Nanobody variants against a Planctomycetia membrane-associated protein

The target is a membrane-associated protein from Planctomycetia: MRNEKVELTKVIVVTETQLEDEMLTHFKSLGIKGFTCMSCWGQGHHQVYDEPFIGHSQTRIEIVTTEAIADEIVDYCRQDAYENRAVSAYFELVQVRDPERFV

The binder starts as this nanobody, numbered sequentially rather than by an antibody scheme: EVQLLESGGGEVQPGGSLRLSCAASGFTISDYYVSWYRQAPGKQREWVSTINDEGGLYYAESVKGRFTISRDNAKNTLYLQMSSLRAEDTAVYYCATSTLYNTPSNRLETKFYWGQGTLVTVKP

Here is the predicted structure of the unmutated complex.
């Protein structure tokens, strides 16, 4: 028998890899149950990278949680201390059948 | 009704110590993530420390080694022991917790609860 679908929020953070550990420490304090990290590279709207290896120093963090926790994560990423760092965050709505795995 | 009441704030000299308390009612403190936050005038609210439902301890980098979070489950009370206080620690300190609830649209959401705050002033 299939459980009913429940809506949750997936927040995606793309950050300089050297910020990963301090970010995850904070996200864990908010009560997230898990996350996925993957290495990535890319180009921001206002940034031009002439050194391709710079793009390989980024990490994509994906967290499925509630909208309120995702808002806290995005607010954390928008703090003044990160204003000049390669940090971005955004949301996706997702449906899950096992919400207890995520919240 | 969930309620959180902070106490223990006051004035202190640099290098001094204070212990903040947060008396919780309407829920069992050991079943939840409970946290300290602080807010200085004109600044964004800043996370300070969290103790999770399994006793795990988390600290912001700016306070690590100087502050210790703890709880007394028999008294249903959260504590923050602050040492080596600095001028930049001056703020109103809040305790907070959160719960899950179902919305009418079949979403699971988090509701945060905050105390009224207690003022800590570290003299110049």
């Amino acid at each position: 028998m299939r459980n009913e679908k429940v809506e949750l929020t997936k927040v995606i953070v793309v950050t300089e890899t050297q910020l990963e550990d301090e970010m995850l420490t904070h996200f864990k304090s908010l009560g997230i149950k898990g996350f996925t990290c993957m290495s990535c590279w890319g180009q921001g709207h206002h940034q031009v990278y002439d050194e391709p290896f710079i793009g390989h120093s980024q990490t994509r963090i994906e967290i499925v949680t509630t909208e309120a926790i995702a808002d806290e994560i995005v607010d954390y990423c928008r703090q003044d201390a990160y204003e000049n760092r390669a940090v971005s965050a955004y949301f996706e709505l997702v449906q899950v059948r096992d919400p207890e795995r995520f919240v | 009704e969930v309620q959180l009441l902070e106490s223990g704030g006051g004035e202190v000299q640099p290098g001094g110590s204070l212990r903040l308390s947060c008396a919780a009612s309407g829920f069992t403190i050991s079943d939840y993530y409970v946290s300290w936050y602080r807010q200085a005038p004109g600044k964004q609210r800043e996370w300070v420390s969290t103790i999770n439902d399994e006793g795990g301890l988390y600290y912001a980098e700016s306070v690590k080694g100087r502050f210790t979070i703890s709880r007394d489950n028999a008294k249903n009370t959260l504590y923050l022991q602050m040492s080596s206080l600095r001028a930049e620690d001056t703020a109103v300190y809040y305790c907070a917790t959160s719960t899950l609830y179902n919305t009418p649209s079949n979403r699971l959401e988090t509701k945060f609860y905050w105390g009224q705050g207690t003022l800590v002033t570290v003299k110049p």

All structures and binding effects described here are computed, not measured.

The first variant changes the nanobody's tyrosine 58 to phenylalanine in CDR2, along with serine 98 to phenylalanine and leucine 108 to arginine in CDR3. Computed binding goes down. Neither the start nor the variant has a reliable placement on the target, so contacts cannot explain the drop. The starting design remains the baseline, the design each new variant is built on and compared with.

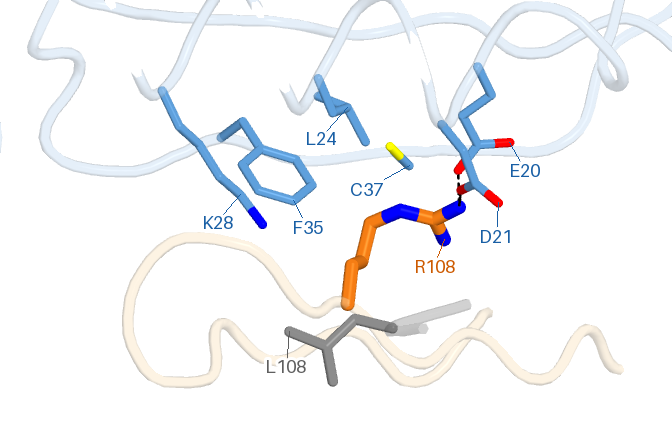
Leucine 108 to arginine near target Glu20, Asp21, Leu24 and Lys28, with the old binder overlaid on the new pose, the old side chain gray, the new one orange and target residues blue. Only one of the repeated predictions is pictured each time, with dashes for its possible hydrogen bonds; the text goes by what most predictions agree on, which may be fewer bonds.

Mutating phenylalanine 112 to isoleucine in CDR3 has a negative predicted effect. An aromatic ring gives way to a smaller, branched side chain, but with both poses uncertain the loss cannot be traced to a contact. Phe112 stays.

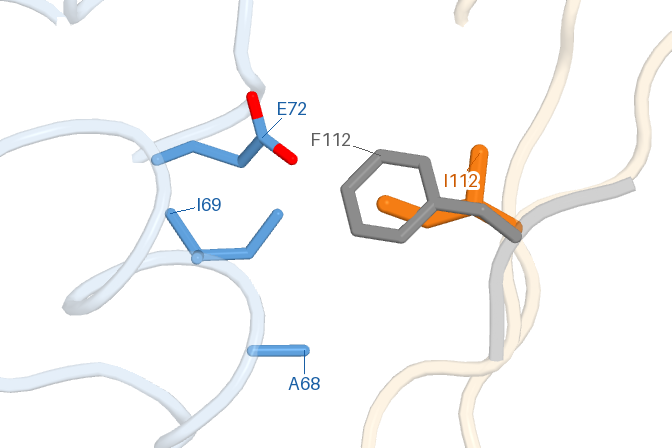
Phenylalanine 112 to isoleucine, with target Ala68, Ile69 and Glu72.

With serine 35 to glycine in CDR1, plus asparagine 106 to tryptophan and arginine 107 to isoleucine in CDR3, computed binding falls. CDR3 becomes more hydrophobic and loses a positive charge, though the binding mode is still unresolved and no single cause can be identified. None of the three is kept.

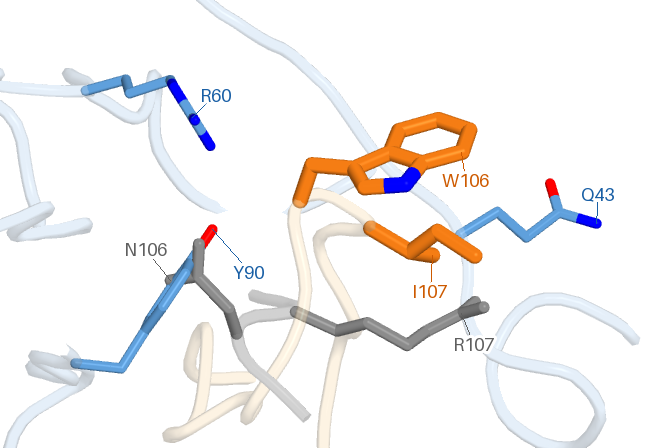
Asparagine 106 to tryptophan and arginine 107 to isoleucine near target Gln43, Arg60 and Tyr90, with the old binder overlaid on the new pose.

Tyrosine 58 to phenylalanine, made alone, lowers computed binding. Only a hydroxyl is removed, which suggests that this group is useful, although neither model is firm enough to show how. The baseline is unchanged.

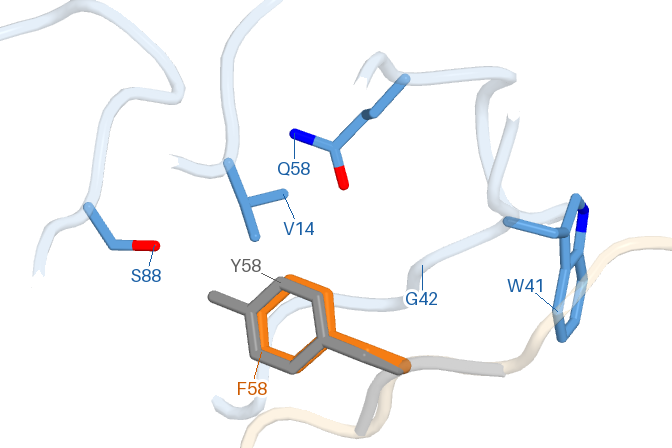
Tyrosine 58 to phenylalanine near target Val14, Trp41 and Gln58, with the old binder overlaid on the new pose.

For glutamate 109 to aspartate in CDR3, the predicted effect is strongly positive. The nanobody now takes a well-defined pose, in which its Asp109 hydrogen bonds to the backbone of target Glu67 and Ala68. The side chain keeps its charge but is one methylene shorter, which may position it well enough in this loop to offset repulsion from the nearby Glu67 carboxylate. This variant becomes the baseline.

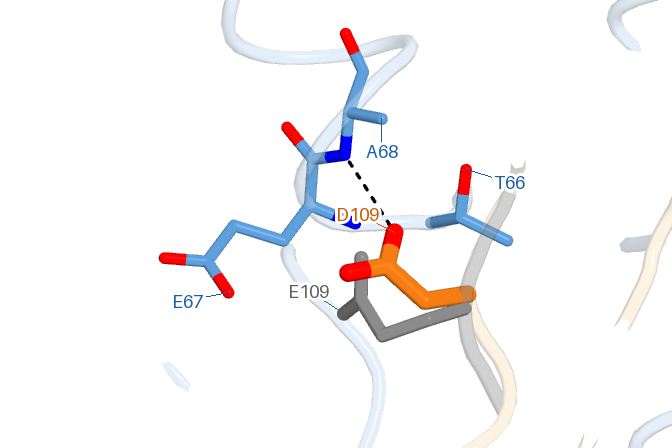
Glutamate 109 to aspartate, with target Thr66, Glu67 and Ala68.

The next variant combines tyrosine 58 to histidine with two CDR3 mutations, leucine 100 to tyrosine and leucine 108 to phenylalanine. Computed binding goes down sharply. In the baseline, the binder's Tyr58 lies against Thr25, Lys28 and Ser29 on a target helix, while its Leu100 and Leu108 meet target Val103 and Pro99 respectively. The variant loses that defined pose and is set aside. A smaller ring at 58 or bulkier groups in CDR3 could be responsible, but their effects cannot be separated.

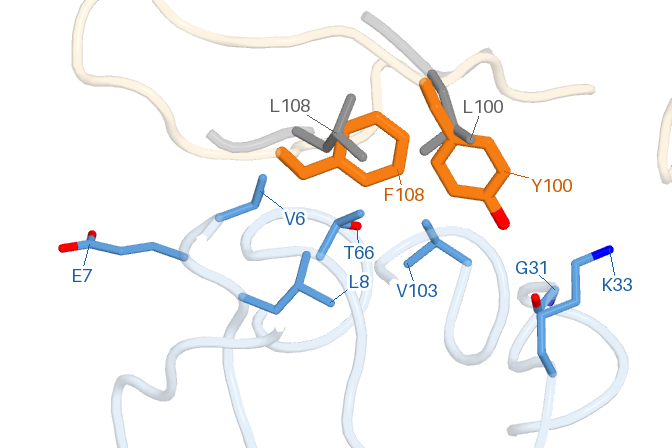
Leucine 108 to phenylalanine and leucine 100 to tyrosine, with target Val6, Glu7, Leu8, Thr66 and Val103.

Serine 98 to phenylalanine, leucine 100 to threonine and leucine 108 to arginine together raise computed binding. Where Ser98 has no consistent partner, Phe98 rests on target Leu30. Arg108 trades the leucine's contact with target Pro99 for a salt bridge to Glu100, packing against Val103 and a main-chain hydrogen bond with Glu7. On the cost side, Thr100 only grazes target Val103, and the binder's Arg107 loses its salt bridge to target Glu7.

The new hydrophobic contact and charge pair plausibly outweigh those losses, though the gain belongs to the set as a whole. Two of these mutations also appear in the first variant, among different companions and with the opposite result, so context evidently matters. All three enter the baseline.

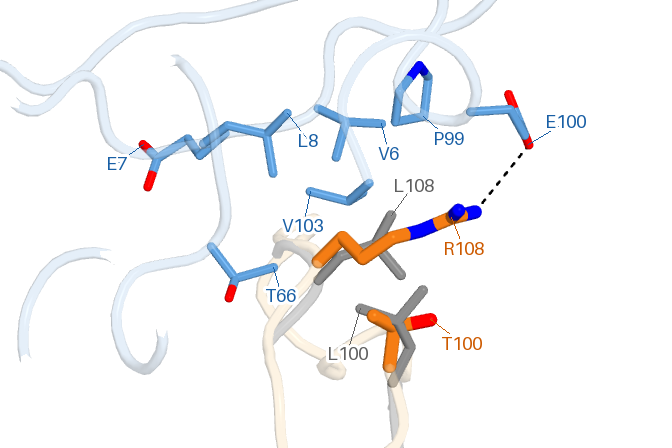
Leucine 108 to arginine and leucine 100 to threonine, with target Glu7, Pro99, Glu100 and Val103.

On this baseline, tyrosine 58 to phenylalanine has a strongly negative predicted effect. Phenylalanine could in principle cover target Thr25, Lys28 and Ser29 as tyrosine does, yet the nanobody can no longer be placed with confidence. The hydroxyl may suit this rather polar helix face, although no specific hydrogen bond accounts for the loss. Tyr58 is retained.

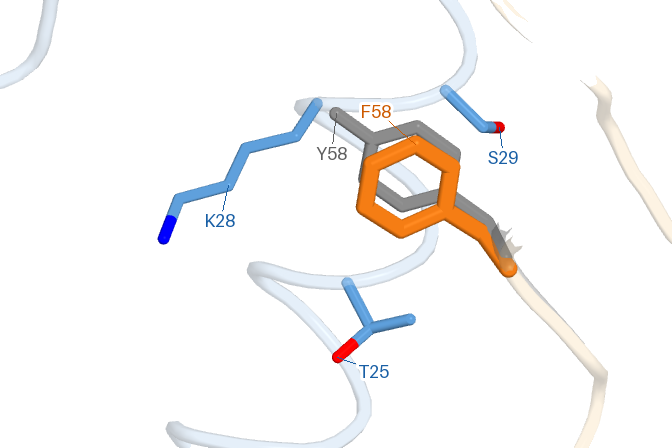
Tyrosine 58 to phenylalanine beside target Thr25, Lys28 and Ser29, with the variant superimposed on the earlier pose.

Changing phenylalanine 112 to lysine sends computed binding far down. The binder's Phe112 sits on a largely nonpolar patch formed by target Leu30, Ala68 and Ile69, together with Glu72. Lysine might seem a natural partner for that glutamate, but the variant has no dependable pose and is dropped. The likely cost is losing the ring and putting a charge against hydrophobic surface.

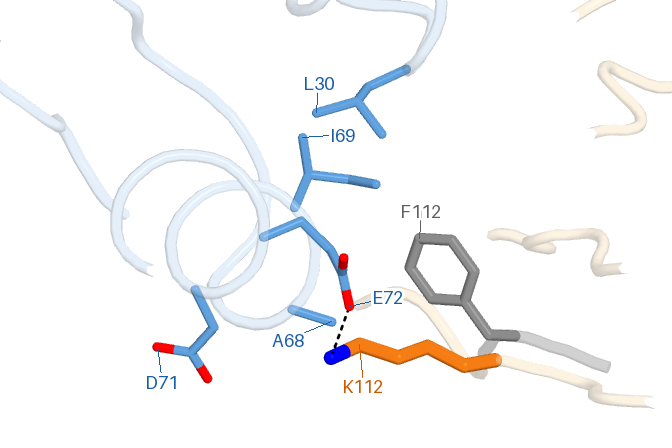
Phenylalanine 112 to lysine, with target Leu30, Ala68, Ile69 and Glu72.

A variant carrying tyrosine 58 to aspartate, phenylalanine 98 to tyrosine and asparagine 106 to serine shows a large fall in computed binding. All three positions touch the target in the baseline: Tyr58 at the helix around Ser29, Phe98 at Leu30, and Asn106 through hydrogen bonds to the backbone of Lys5 and Glu7. With the new pose uncertain, any of the mutations could be to blame, and none is carried forward.

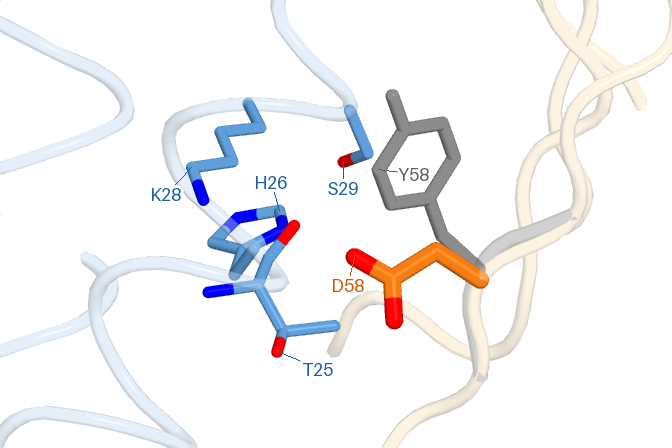
Tyrosine 58 to aspartate beside target Thr25, His26, Lys28 and Ser29, with the variant superimposed on the earlier pose.

The predicted effect of threonine 110 to leucine, in CDR3, is strongly negative. Thr110 hydrogen bonds to target Thr66 and packs against Ile69, whereas the leucine variant finds no clear placement. Leucine lacks the hydroxyl and is larger, so it probably forfeits the bond and may also crowd the site. The baseline keeps Thr110.

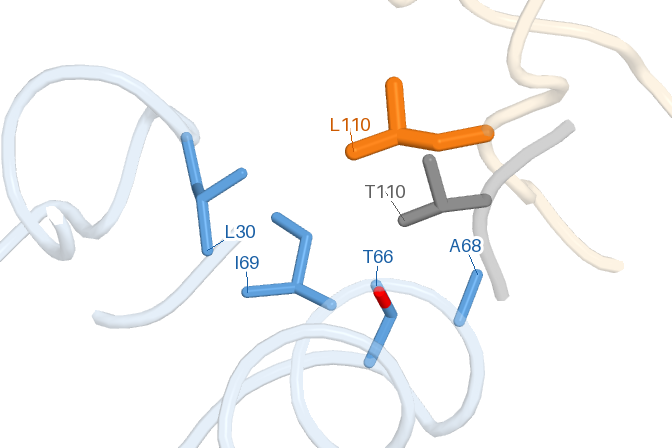
Threonine 110 to leucine, with target Leu30, Thr66, Ala68 and Ile69.

Reverting phenylalanine 98 to serine lowers computed binding by a wide margin. The contact with target Leu30 disappears and the nanobody is modelled in a different pose, where Ser98 lies against target Tyr90 and Glu92 and hydrogen bonds to the latter. This single mutation shows that Phe98 matters in the current baseline, probably because its ring anchors the loop on Leu30. Phe98 stays.

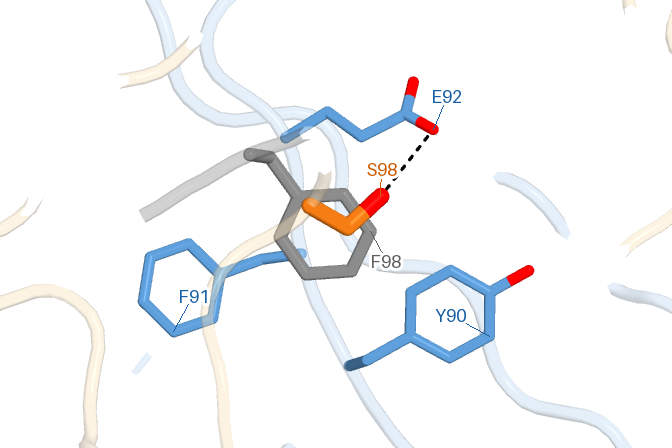
Phenylalanine 98 to serine near target Tyr90, Phe91 and Glu92, with the old binder overlaid on the new pose.

When the mutation is aspartate 109 to glutamate, restoring the starting residue, computed binding goes up. Glu109 gives up the aspartate's hydrogen bonds to the backbone of target Glu67 and Ala68 and merely brushes Thr66, but it also escapes the close approach to Glu67's negative charge. Its neighbors change partners too. The binder's Arg107 exchanges a salt bridge with target Glu67 and packing on Glu7 for a salt bridge with Glu7. Arg108 adds packing on target Glu100 and a hydrogen bond to the Val103 backbone, while Asn106 loses its main-chain bond to target Glu7.

Reduced repulsion and these rearrangements may explain the gain. Since aspartate is strongly preferred in the starting sequence, a reasonable inference is that its hydrogen bonds become dispensable once positions 98, 100 and 108 have changed. Glu109 joins the baseline.

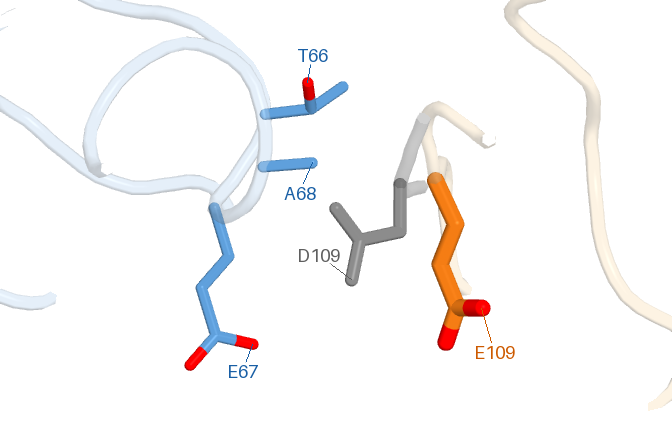
Aspartate 109 to glutamate, with target Thr66, Glu67 and Ala68.

Threonine 50 to glutamate, in CDR2, brings a steep drop in computed binding. The compact Thr50 sits against target Ser29, and the variant has no trustworthy pose. A longer, charged side chain may be hard to fit or to keep solvated so close to the helix. The mutation is not kept.

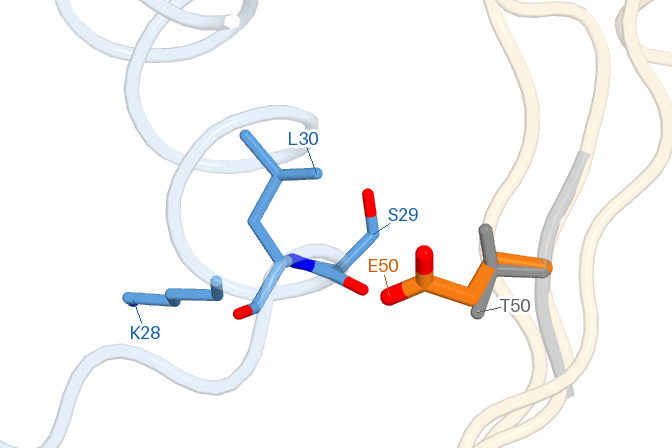
Threonine 50 to glutamate beside target Lys28, Ser29 and Leu30, with the variant superimposed on the earlier pose.

Combining tyrosine 33 to proline in CDR1 with arginine 107 to threonine and threonine 110 to valine has a large negative predicted effect. These mutations remove the ring that covers target Ser29 and Gly31, the charge that pairs with target Glu7, and the hydroxyl that bonds to target Thr66. Proline may also distort CDR1. The resulting pose is too uncertain to divide the blame, and the baseline stands.

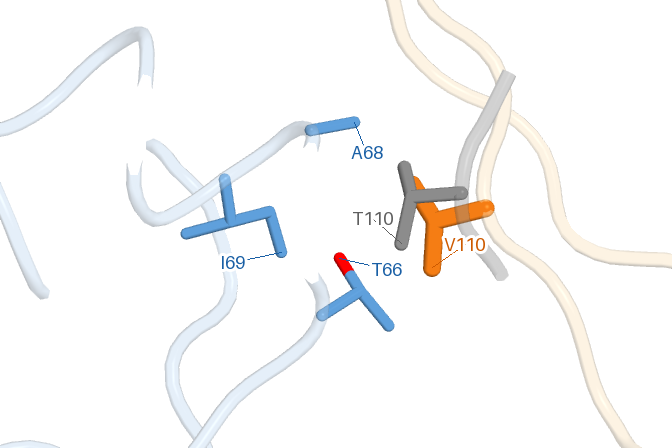
Threonine 110 to valine, with target Thr66, Ala68 and Ile69.

With tyrosine 58 to phenylalanine, asparagine 106 to arginine and arginine 108 to leucine, computed binding goes down. Phe58 keeps the contacts with target Thr25, Lys28 and Ser29, but Arg106 loses the asparagine's hydrogen bond to target Glu4 and finds no lasting replacement. Leu108 packs against target Leu8, Pro99 and Val103, without the arginine's salt bridge to Glu100 or its bond to the Val103 backbone. Lost polar interactions are a plausible cause, though no one mutation is isolated. The variant is set aside.

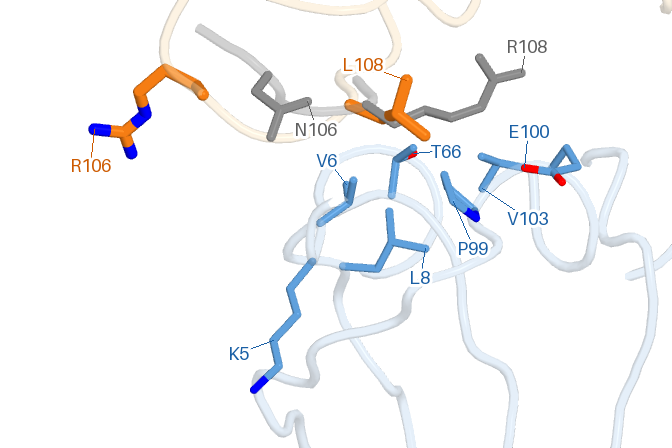
Arginine 108 to leucine and asparagine 106 to arginine, with target Lys5, Leu8, Pro99, Glu100 and Val103.

Tyrosine 58 to aspartate, by itself, greatly reduces computed binding. Although target Lys28 offers a possible counter-charge, the nanobody's position becomes ill defined. Aspartate is probably too short to replace a ring that spans target Thr25, Lys28 and Ser29, and Tyr58 remains.

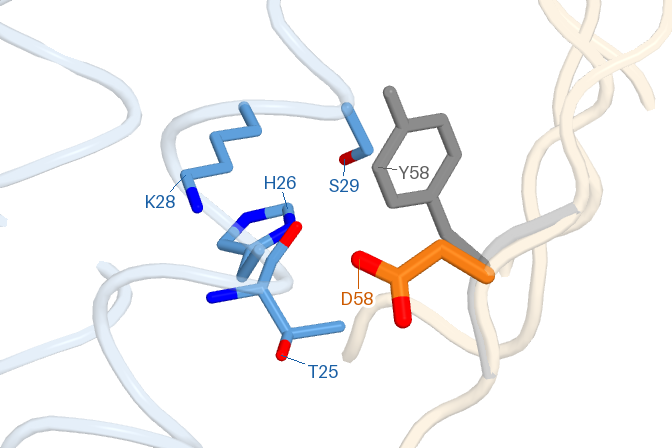
Tyrosine 58 to aspartate, with target Thr25, His26, Lys28 and Ser29 and the variant superimposed on the earlier pose.

For threonine 110 to valine alone, the predicted effect is strongly negative. Valine has nearly the same shape and still packs against target Thr66, Ala68 and Ile69, but the hydrogen bond to Thr66 is gone. Elsewhere, the binder's Arg45 and Arg107 lose their salt bridges to target Glu72 and Glu7, its Thr100 loses its packing on target Val103, and its Glu109 comes close to the like charge of target Glu67. Taken with the leucine result, this suggests that the hydroxyl helps hold the wider interface in register. Thr110 is kept.

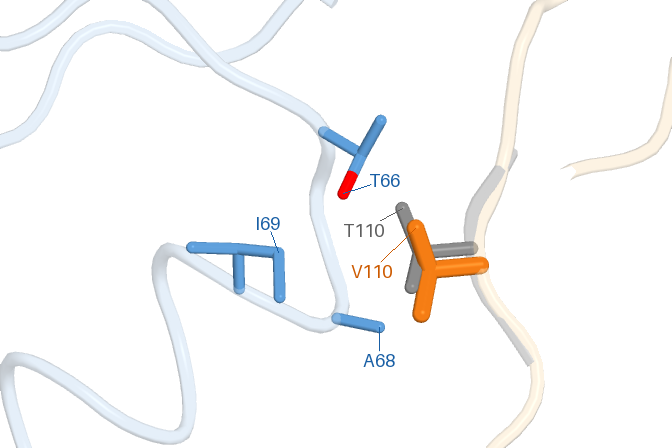
Threonine 110 to valine, shown beside target Thr66, Ala68 and Ile69.

The best design overall is the baseline reached on restoring Glu109. It differs from the start by serine 98 to phenylalanine, leucine 100 to threonine and leucine 108 to arginine, and has far better computed binding and a confidently modelled interface. Its sequence is: EVQLLESGGGEVQPGGSLRLSCAASGFTISDYYVSWYRQAPGKQREWVSTINDEGGLYYAESVKGRFTISRDNAKNTLYLQMSSLRAEDTAVYYCATFTTYNTPSNRRETKFYWGQGTLVTVKP

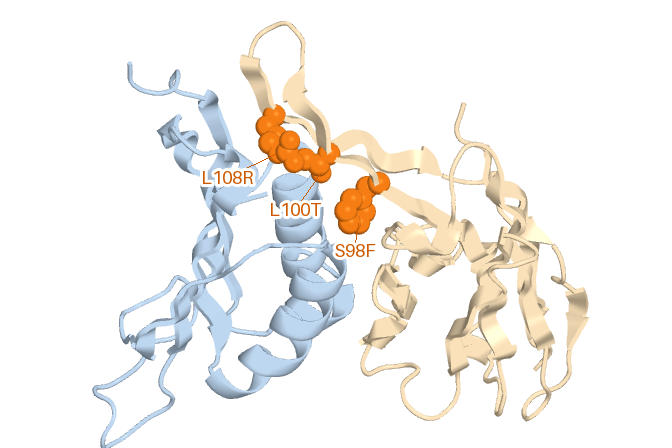
The whole final complex, with the target pale blue, the binder pale orange and the side chains that differ from the start as orange spheres.

Against this target, the predictions favor a nonpolar aromatic center, with the binder's Phe98 on target Leu30 and its Phe112 across Leu30, Ala68, Ile69 and Glu72. Beside it they favor threonine at binder position 110, which both packs and hydrogen bonds to target Thr66. The target surface from Thr25 to Gly31 is covered by the binder's Tyr33, Trp47, Tyr58 and compact Thr50, with tyrosine preferred at 58 even over phenylalanine.

Around that center, the predictions favor polar partners for the target's glutamates: binder Arg45, Arg107 and Arg108 pair with target Glu72, Glu7 and Glu100 respectively, and Asn106 bonds to target Glu4. The binder's Thr100 meets target Val103, while in the framework Gln44 bonds to the backbone of target Asp75, Gln79 and Asp80, and Glu61 rests on target Glu22. These outer positions, like Tyr33 and Trp47, are never mutated alone, so their individual worth is less certain. The choice between aspartate and glutamate at binder position 109 depends on the rest of CDR3 and is worth rechecking whenever that loop changes. The predictions argue against removing the rings at 58, 98 or 112, introducing charge at 50, 58 or 112, and giving up the hydroxyl at 58 or 110, even for a side chain of nearly identical shape.